Student: A histidine in a loop, with an arginine and a hydrophobic patch nearby, marks this site on the mannitol-specific phosphotransferase enzyme IIA component.

The target reads: MSKVLNENNIFLGLDSVSKEEAITLAGRKLVENGYVKEEYIPAMLEREKVMTTYMGMGVAIPHGVNEAKKEILSSGIVILQFPNGIDFDGEKAYLLIGIAGVGDEHLEILSNIAVVLDDDLTERLKNSNDKQAFMEAFAN

The starting 65-residue minibinder reads: ETLEELERRIDRIENRFASVVRSLRRHYRENPKGFSREQLERFIAFMRQDTEMEIESARREFAAQ

Computed backbone of the complex, before any changes:
């Protein structure tokens, strides 16, 4: 249901921090938007340790381990833009898309993100100061 | 939950994953300017890992009942 992105889900111009701090921040924004309980944040850090959520194209998709699905209140995403990048073990992520998916919506959200992204889009969005550009890119 | 119910639940999880992968592969074939084959396989690997974790969670719940 949170397939429609709005200004409250988009955080631009963030300073580079550690991978763990960036994932924690994405989780806090998911909490602030009412998508997850605070207990979801450590689960997101656990998930990154299992296998990185850096997916290529300058994008990471932090989300929690399956056991933490009970901490999800409703489906939604947040987008955090780090113009100077976050180091994901040697790769730079300029966009972190924090994901909360209820039930079957999790894979659907991942698939919808996948079909939108490419290197050209990430390059444009990492330099954008306009939340509208993000909303237009992920509106579909 | 019975063993048969667990197996059906796991089948549903696997079928959902297979369906999403088929849709994503179709999108890749129909939209070659979108993302590379390498990125397609990375997306699939993400989804596979999450699916395997869901199945493991289901088996652990069954074992703990």
């Amino acid at each position: 249901m949170s397939k429609v992105l709005n200004e409250n889900n988009i955080f631009l111009g963030l300073d580079s921090v550690s991978k763990e701090e960036a994932i924690t921040l994405a989780g806090r924004k998911l909490v602030e938007n009412g998508y997850v309980k605070e207990e979801y944040i450590p689960a997101m850090l656990e998930r990154e340790k299992v296998m990185t959520t850096y997916m290529g194209m300058g994008v990471a998709i932090p989300h929690g381990v399956n056991e933490a699905k009970k901490e999800i209140l409703s489906s939604g995403i947040v987008i955090l833009q780090f113009p100077n990048g976050i180091d994901f073990d040697g790769e730079k992520a300029y966009l972190l898309i924090g994901i909360a998916g209820v039930g079957d919506e999790h894979l659907e959200i991942l698939s919808n993100i996948a079909v939108v992204l490419d290197d050209d889009l990430t390059e444009r969005l990492k330099n954008s100061n306009d939340k509208q550009a993000f909303m237009e890119a992920f509106a579909n | 939950e019975t063993l048969e119910e667990l197996e059906r639940r796991i089948d549903r999880i696997e079928n959902r994953f297979a369906s999403v992968v088929r849709s994503l592969r179709r999108h890749y074939r129909e939209n070659p300017k979108g993302f590379s084959r390498e990125q397609l396989e990375r997306f699939i690997a993400f989804m596979r890992q999450d699916t395997e974790m869901e199945i493991e969670s289901a088996r652990r719940e069954f074992a703990a009942q």

How do they fit together?

Tutor: All structures and outcomes here are computed, and none is confirmed by experiment. That histidine is the target's H63. The binder's second helix runs past it, meeting target R47, M55 and N66, while its first helix and connecting loop lie along target D104 to V115. Changes always refer to the binder.

Student: What's D50K likely to do to binding?

Tutor: Likely diminish it greatly. Binder D50, in the second helix, forms a salt bridge with target R47 and hydrogen bonds with target H63 and H106. With lysine, the binder cannot be placed reliably. A long, positive side chain probably suits neither the space nor the nearby arginine. The starting design remains the current lead.

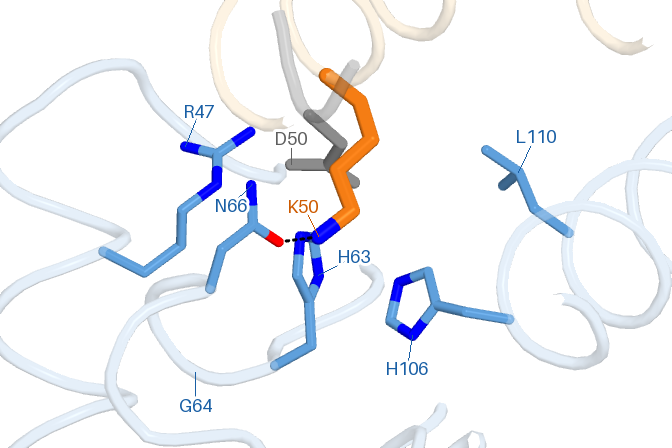
D50K near target R47, H63 and H106, with the old side chain gray, the new one orange and target residues blue. Here and below, any dashes link polar atoms that lie close in one sampled model; a bond that most other predictions lack is treated as absent in the text.

Student: True or false: the G34L/S57K mutant and the current lead bind about equally?

Tutor: False; it is predicted to bind far worse. Binder loop residue G34 grazes target L117 and D118, and S57 in the second helix hydrogen bonds to target N66. The mutant has no dependable docked arrangement. The loop may need glycine's flexibility, or lysine may fit poorly, but the effects cannot be separated. Both changes are dropped.

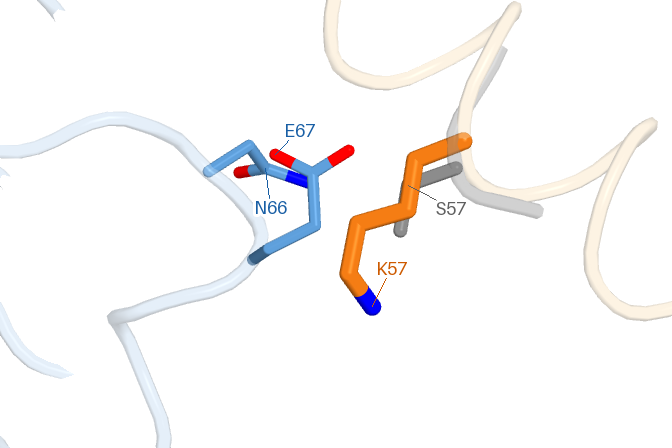
S57K beside target N66 and E67.

Student: What's the effect of K33Q on binding?

Tutor: Neutral, as modelled. Binder K33, in the loop, only brushes target D118, and glutamine finds no lasting partner. There seems to be little to lose, and the current lead keeps its lysine.

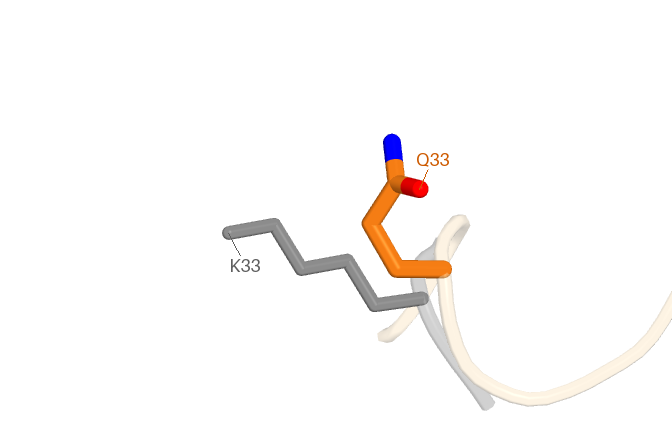
K33Q, with no target residue near enough to draw.

Student: Can D50N be regarded as beneficial?

Tutor: No, it is predicted to be very detrimental. Asparagine still hydrogen bonds to target R47, but loses the salt bridge and the bonds to target H63 and H106. Binder S57 also lets go of target N66. Since asparagine is close to aspartate in size, the charged carboxylate is probably what matters here. D50 stays.

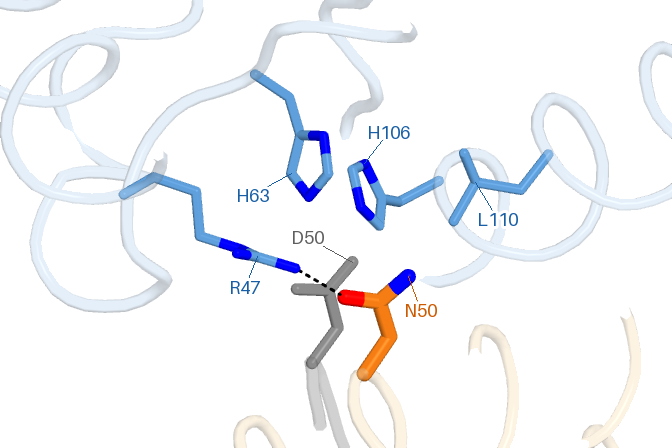
D50N among target R47, H63, H106 and L110.

Student: Would R16H help or hurt the interaction?

Tutor: Help, by prediction. In the binder's first helix, R16 forms a salt bridge with target D104. Histidine gives that up, but rests against target D104 and L107 and hydrogen bonds to E108. Binder F17 also settles onto target L107, so the shorter side chain may let the helices fit more snugly. This mutant becomes the current lead.

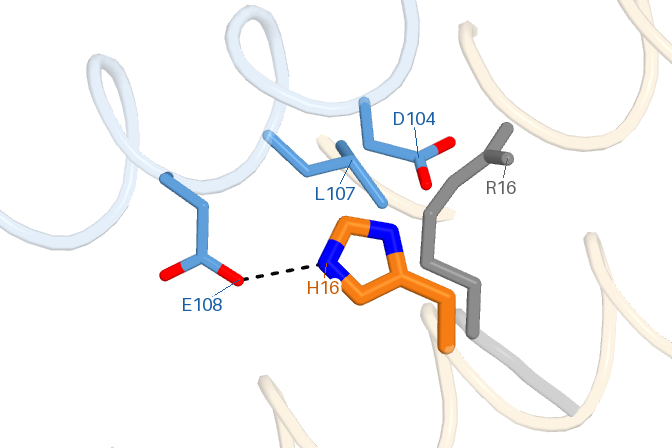
R16H beside target D104, L107 and E108.

Student: What's Q39F/M53E likely to do to binding?

Tutor: Likely enhance it. Both lie in the second helix. Binder Q39 touches target M57 and hydrogen bonds to the backbone of M55, whereas phenylalanine lies against target M55, M57 and A114, a nonpolar surface suited to a ring. At binder position 53, methionine's packing against target R47 and V65 gives way to a glutamate hydrogen bond with the target's N66 backbone. Either could explain the gain, and both carry forward.

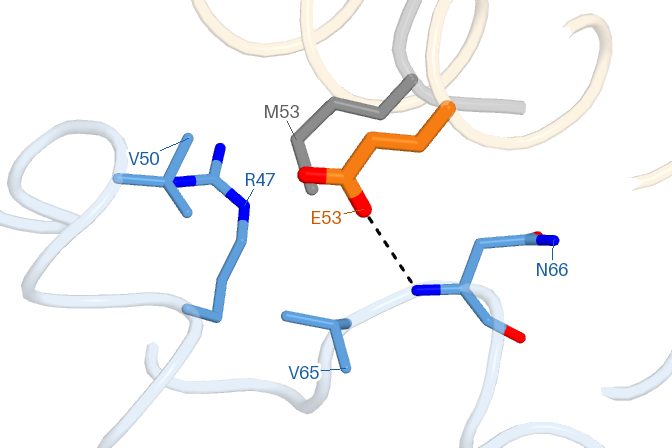
M53E near target R47, V50, V65 and N66.

Student: Suppose I claim that G34E/R60N binds about as well as the current lead. True or false?

Tutor: False; its predicted binding is weaker. Binder R60, late in the second helix, pairs with target E67, and asparagine loses that salt bridge. In the loop, G34 skims target D118, while glutamate holds onto nothing. The lost charge pair is a plausible cause, though replacing glycine may also cost something. Neither change is kept.

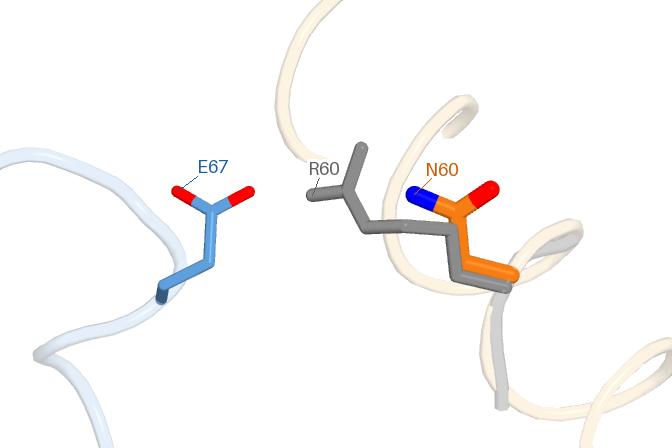
R60N beside target E67.

Student: What's the effect of S36T/F46N?

Tutor: Positive, in the prediction. Binder F46, midway along the second helix, presses on target T53, M55, H63 and L110. Asparagine keeps the M55 contact and hydrogen bonds to target R47 and the T52 backbone, polar groups that a phenyl ring cannot bond with this way. In the loop, threonine reaches target M57, where serine has no stable contact. The changes join the current lead together.

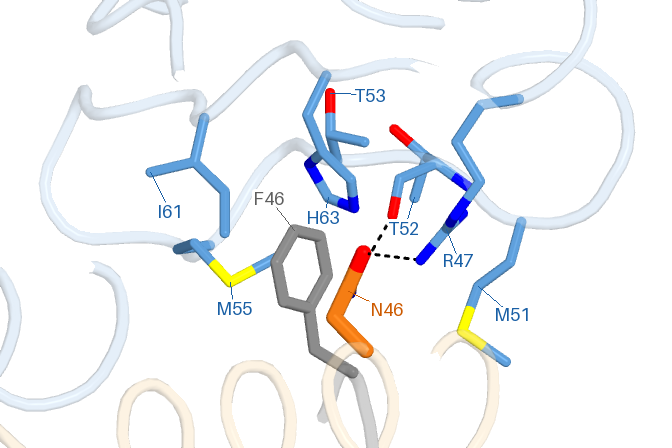
F46N among target R47, T52, T53, M55 and H63.

Student: Is F17D/E54L beneficial for engaging the target?

Tutor: No, it is computed to be detrimental. Leucine removes binder E54's negative charge from near target D104 and touches target N66, which looks favorable. However, aspartate replaces binder F17 against target L107. Setting a charge on that greasy side chain may outweigh any relief, though neither change appears alone. The current lead stands.

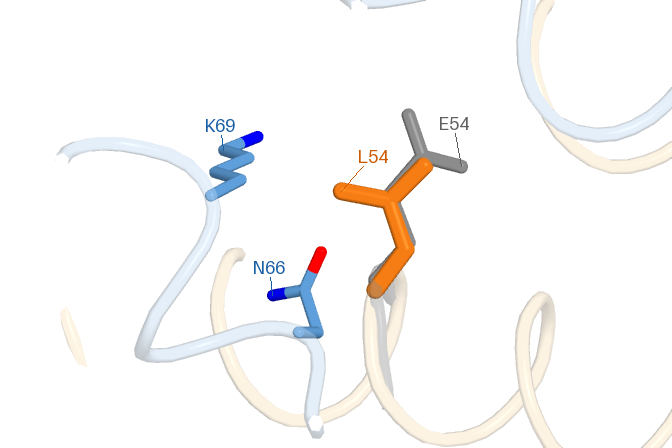
E54L near target N66 and K69.

Student: Would F35L/R42Q help or hurt?

Tutor: Neither, really, as modelled. Binder loop residue F35 rests on target A114, while leucine meets M57, L117 and D118 instead. In the second helix, glutamine loses R42's salt bridge to target E91, but retains the hydrogen bond to the target's Y54 backbone and the contact with M55. The effects may be small or may cancel, and neither change is adopted.

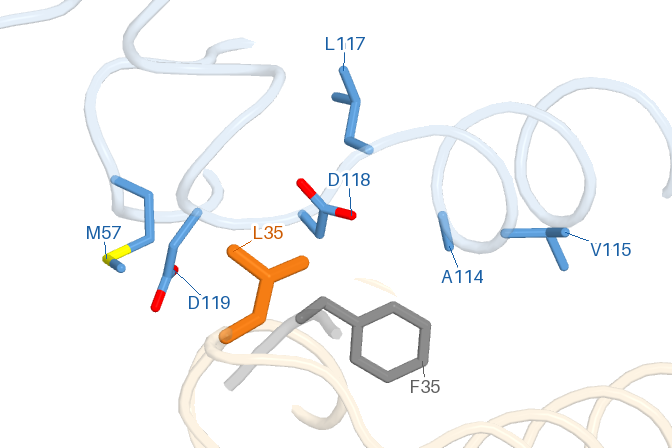
F35L near target M57, A114, L117 and D118.

Student: What is E41D/F43I likely to do to binding?

Tutor: Likely strengthen it. In the second helix, binder F43 contacts target M55, I61, L110, I113 and A114, and isoleucine keeps only M55 and L110. Binder position 41 has no persistent contact with either acid. The contacts do not explain the gain, although a smaller hydrophobic residue might seat the helix more comfortably. Both changes enter the current lead.

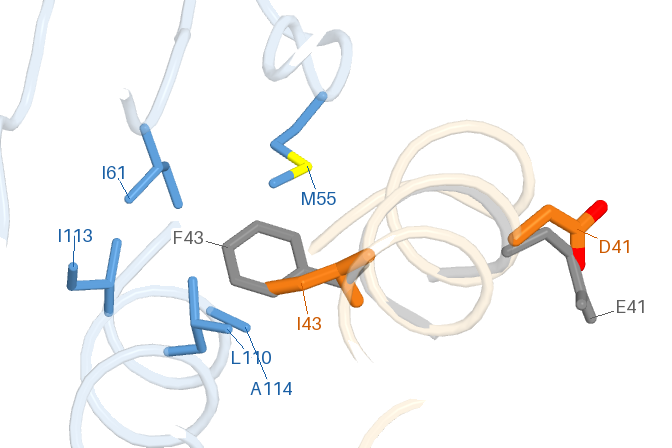
F43I and E41D, with target M55, I61, L110, I113 and A114.

Student: True or false: F35K and the current lead bind about equally?

Tutor: True, according to the prediction. Binder F35 now lies on target A114 and V115, with a backbone-to-backbone hydrogen bond to L117. Lysine instead hydrogen bonds to the backbone of those same residues. Polar bonds at the end of this target helix appear to compensate for the ring's packing. F35 is retained.

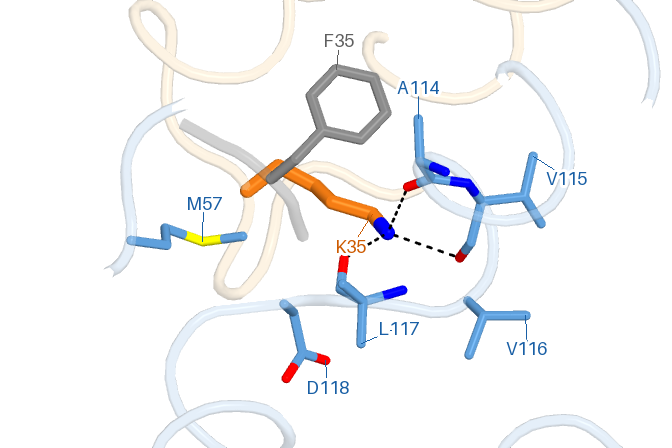
F35K beside target A114, V115 and L117.

Student: How does R12P/I43F affect binding?

Tutor: Negatively, as computed. Restoring phenylalanine adds target I61 and A114 to isoleucine's M55 and L110 contacts, but binder M47 loses its hold on target L110 and S111. Binder position 12 stays out of the interface, yet proline there could distort the first helix. The ring therefore cannot take all the blame on this evidence. Both changes are discarded.

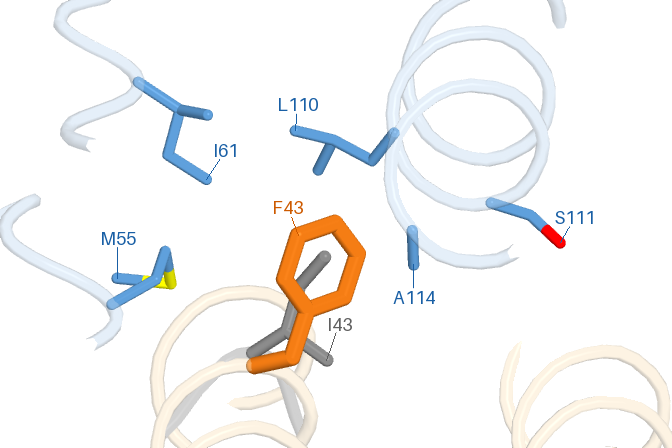
I43F among target M55, I61, L110, S111 and A114.

Student: Can R42M/R60Q count as beneficial?

Tutor: No, it is predicted to be inconsequential. Methionine keeps binder R42's contact with target M55 but loses Y54 and the E91 salt bridge. Glutamine reduces binder R60's bridge with target E67 to a glancing touch, while binder S57 regains its hydrogen bond to target N66. These bridges seem dispensable, which shifts suspicion in G34E/R60N toward the glycine change. The current lead is unchanged.

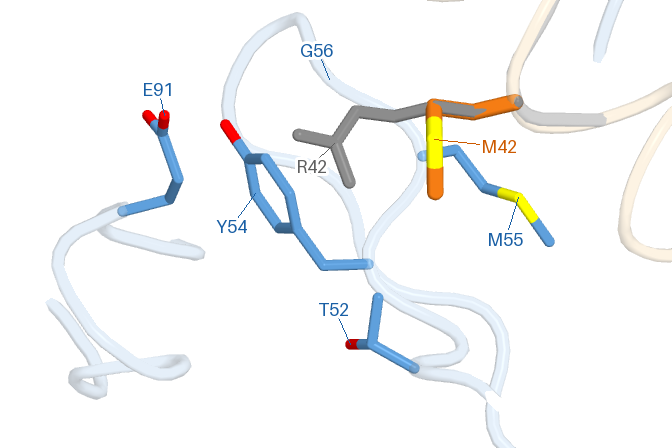
R42M near target Y54, M55 and E91.

Student: Does R12A/N46I help or hurt the interaction?

Tutor: It is expected to hurt. Isoleucine packs against target T53, M55 and I61, but cannot make binder N46's side-chain hydrogen bonds to target R47 and the T52 backbone. Binder T36, A45 and E53 lose packing too. As position 12 has no regular partner before or after, the missing hydrogen bonds are the likelier cause. Neither change carries forward.

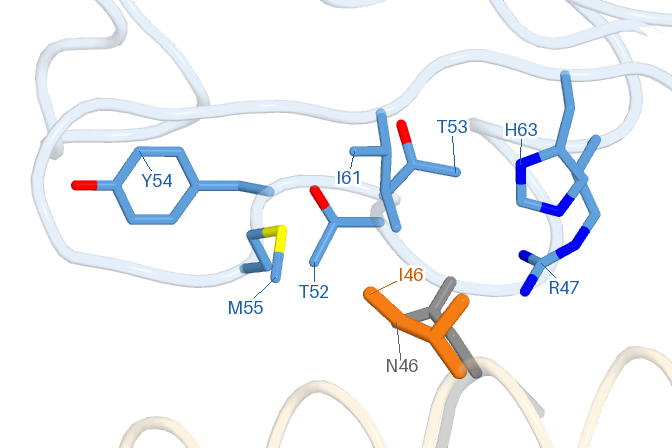
N46I among target R47, T52, T53, M55 and I61.

Student: What's R12A/H16R likely to do to binding?

Tutor: Likely nothing. Arginine recovers the salt bridge with target D104 and gives up histidine's contacts with target L107 and E108, while binder position 12 remains unengaged. Histidine's earlier advantage may depend on the surrounding design, or alanine may offset its loss. This also hints that R12A is not the main problem in R12A/N46I. The current lead keeps R12 and H16.

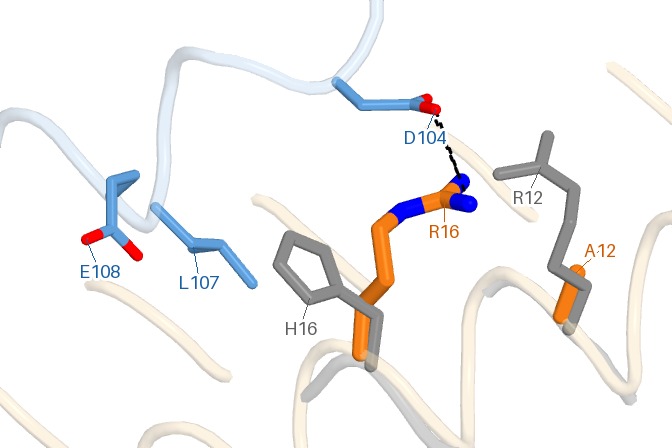
H16R and R12A, with target D104, L107 and E108.

Student: My claim is that F39Y/R42K and the current lead bind about equally. True or false?

Tutor: False; the mutant is modelled as binding worse. Binder F39 covers target M55, G56, M57, A114 and L117. Tyrosine adds a hydrogen bond to the A114 backbone but loses G56 and L117, and lysine loses binder R42's contacts with target Y54 and E91. Since other mutants tolerate replacing R42, I suspect the hydroxyl fits this nonpolar patch poorly. Both changes are set aside.

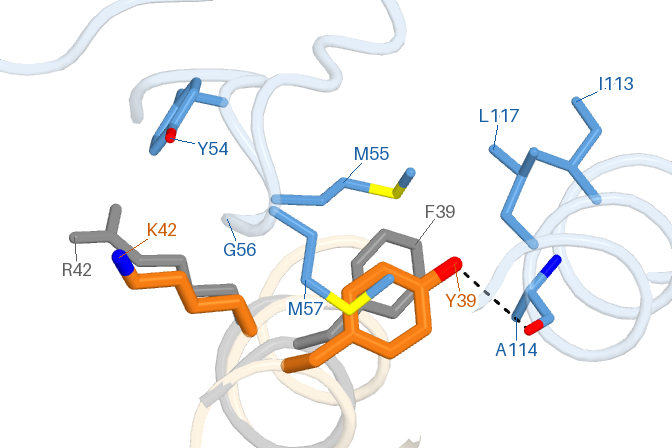
F39Y and R42K near target Y54, M55, G56, M57, A114 and L117.

Student: What's the effect of F17Y/K33Y?

Tutor: Neutral, by prediction. Binder F17 leans on target L107, which tyrosine only grazes. In the loop, K33's faint contacts with target D118 and D119 become tyrosine packing and a backbone-to-backbone hydrogen bond with D119. A loss and a gain may balance, or both may be minor. The current lead stays.

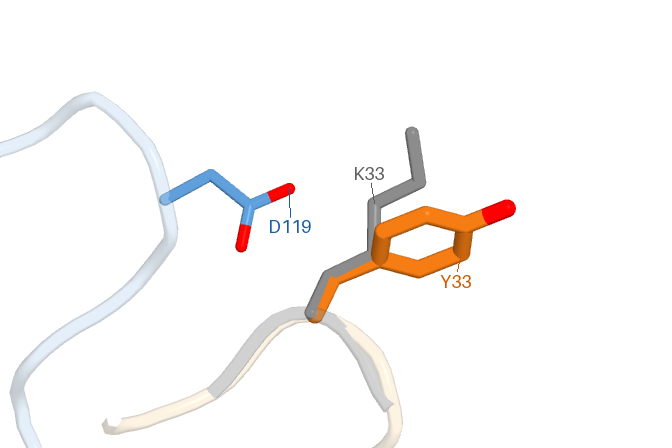
K33Y beside target D119.

Student: Which design comes out best overall?

Tutor: The one carrying R16H/S36T/Q39F/E41D/F43I/F46N/M53E. It is predicted to bind far better than the starting design, and its interface is modelled with confidence.

Its sequence is: ETLEELERRIDRIENHFASVVRSLRRHYRENPKGFTREFLDRIIANMRQDTEEEIESARREFAAQ

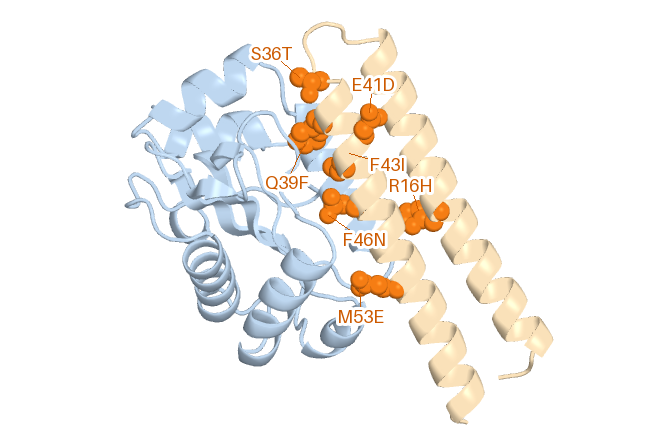
The final complex, with the target pale blue, the binder pale orange and side chains that differ from the start as orange spheres.

Student: So what does this target want from a binder?

Tutor: The predictions favor a polar center flanked by hydrophobic packing. The clearest requirement is aspartate at binder position 50, facing target R47, H63 and H106. Beside it, they favor asparagine at 46 to bond with target R47 and the T52 backbone, phenylalanine at 39 over target M55, M57 and A114, and isoleucine at 43 against target M55 and L110, though those preferences come from paired changes.

Along the target helix, binder H16 meets D104, L107 and E108, although arginine can serve in some settings, and binder F17 and M47 supply nonpolar cover for L107. Binder T36 and E53 reach target M57 and N66 respectively, with their separate value unknown. Binder positions 33, 35, 42 and 60 accept some substitutions.

Above all, the predictions argue against lysine or asparagine at binder position 50. With less certainty, they also disfavor hydrophobic residues at 46, tyrosine at 39, phenylalanine at 43, aspartate at 17, proline in the first helix and replacing the loop glycine at 34.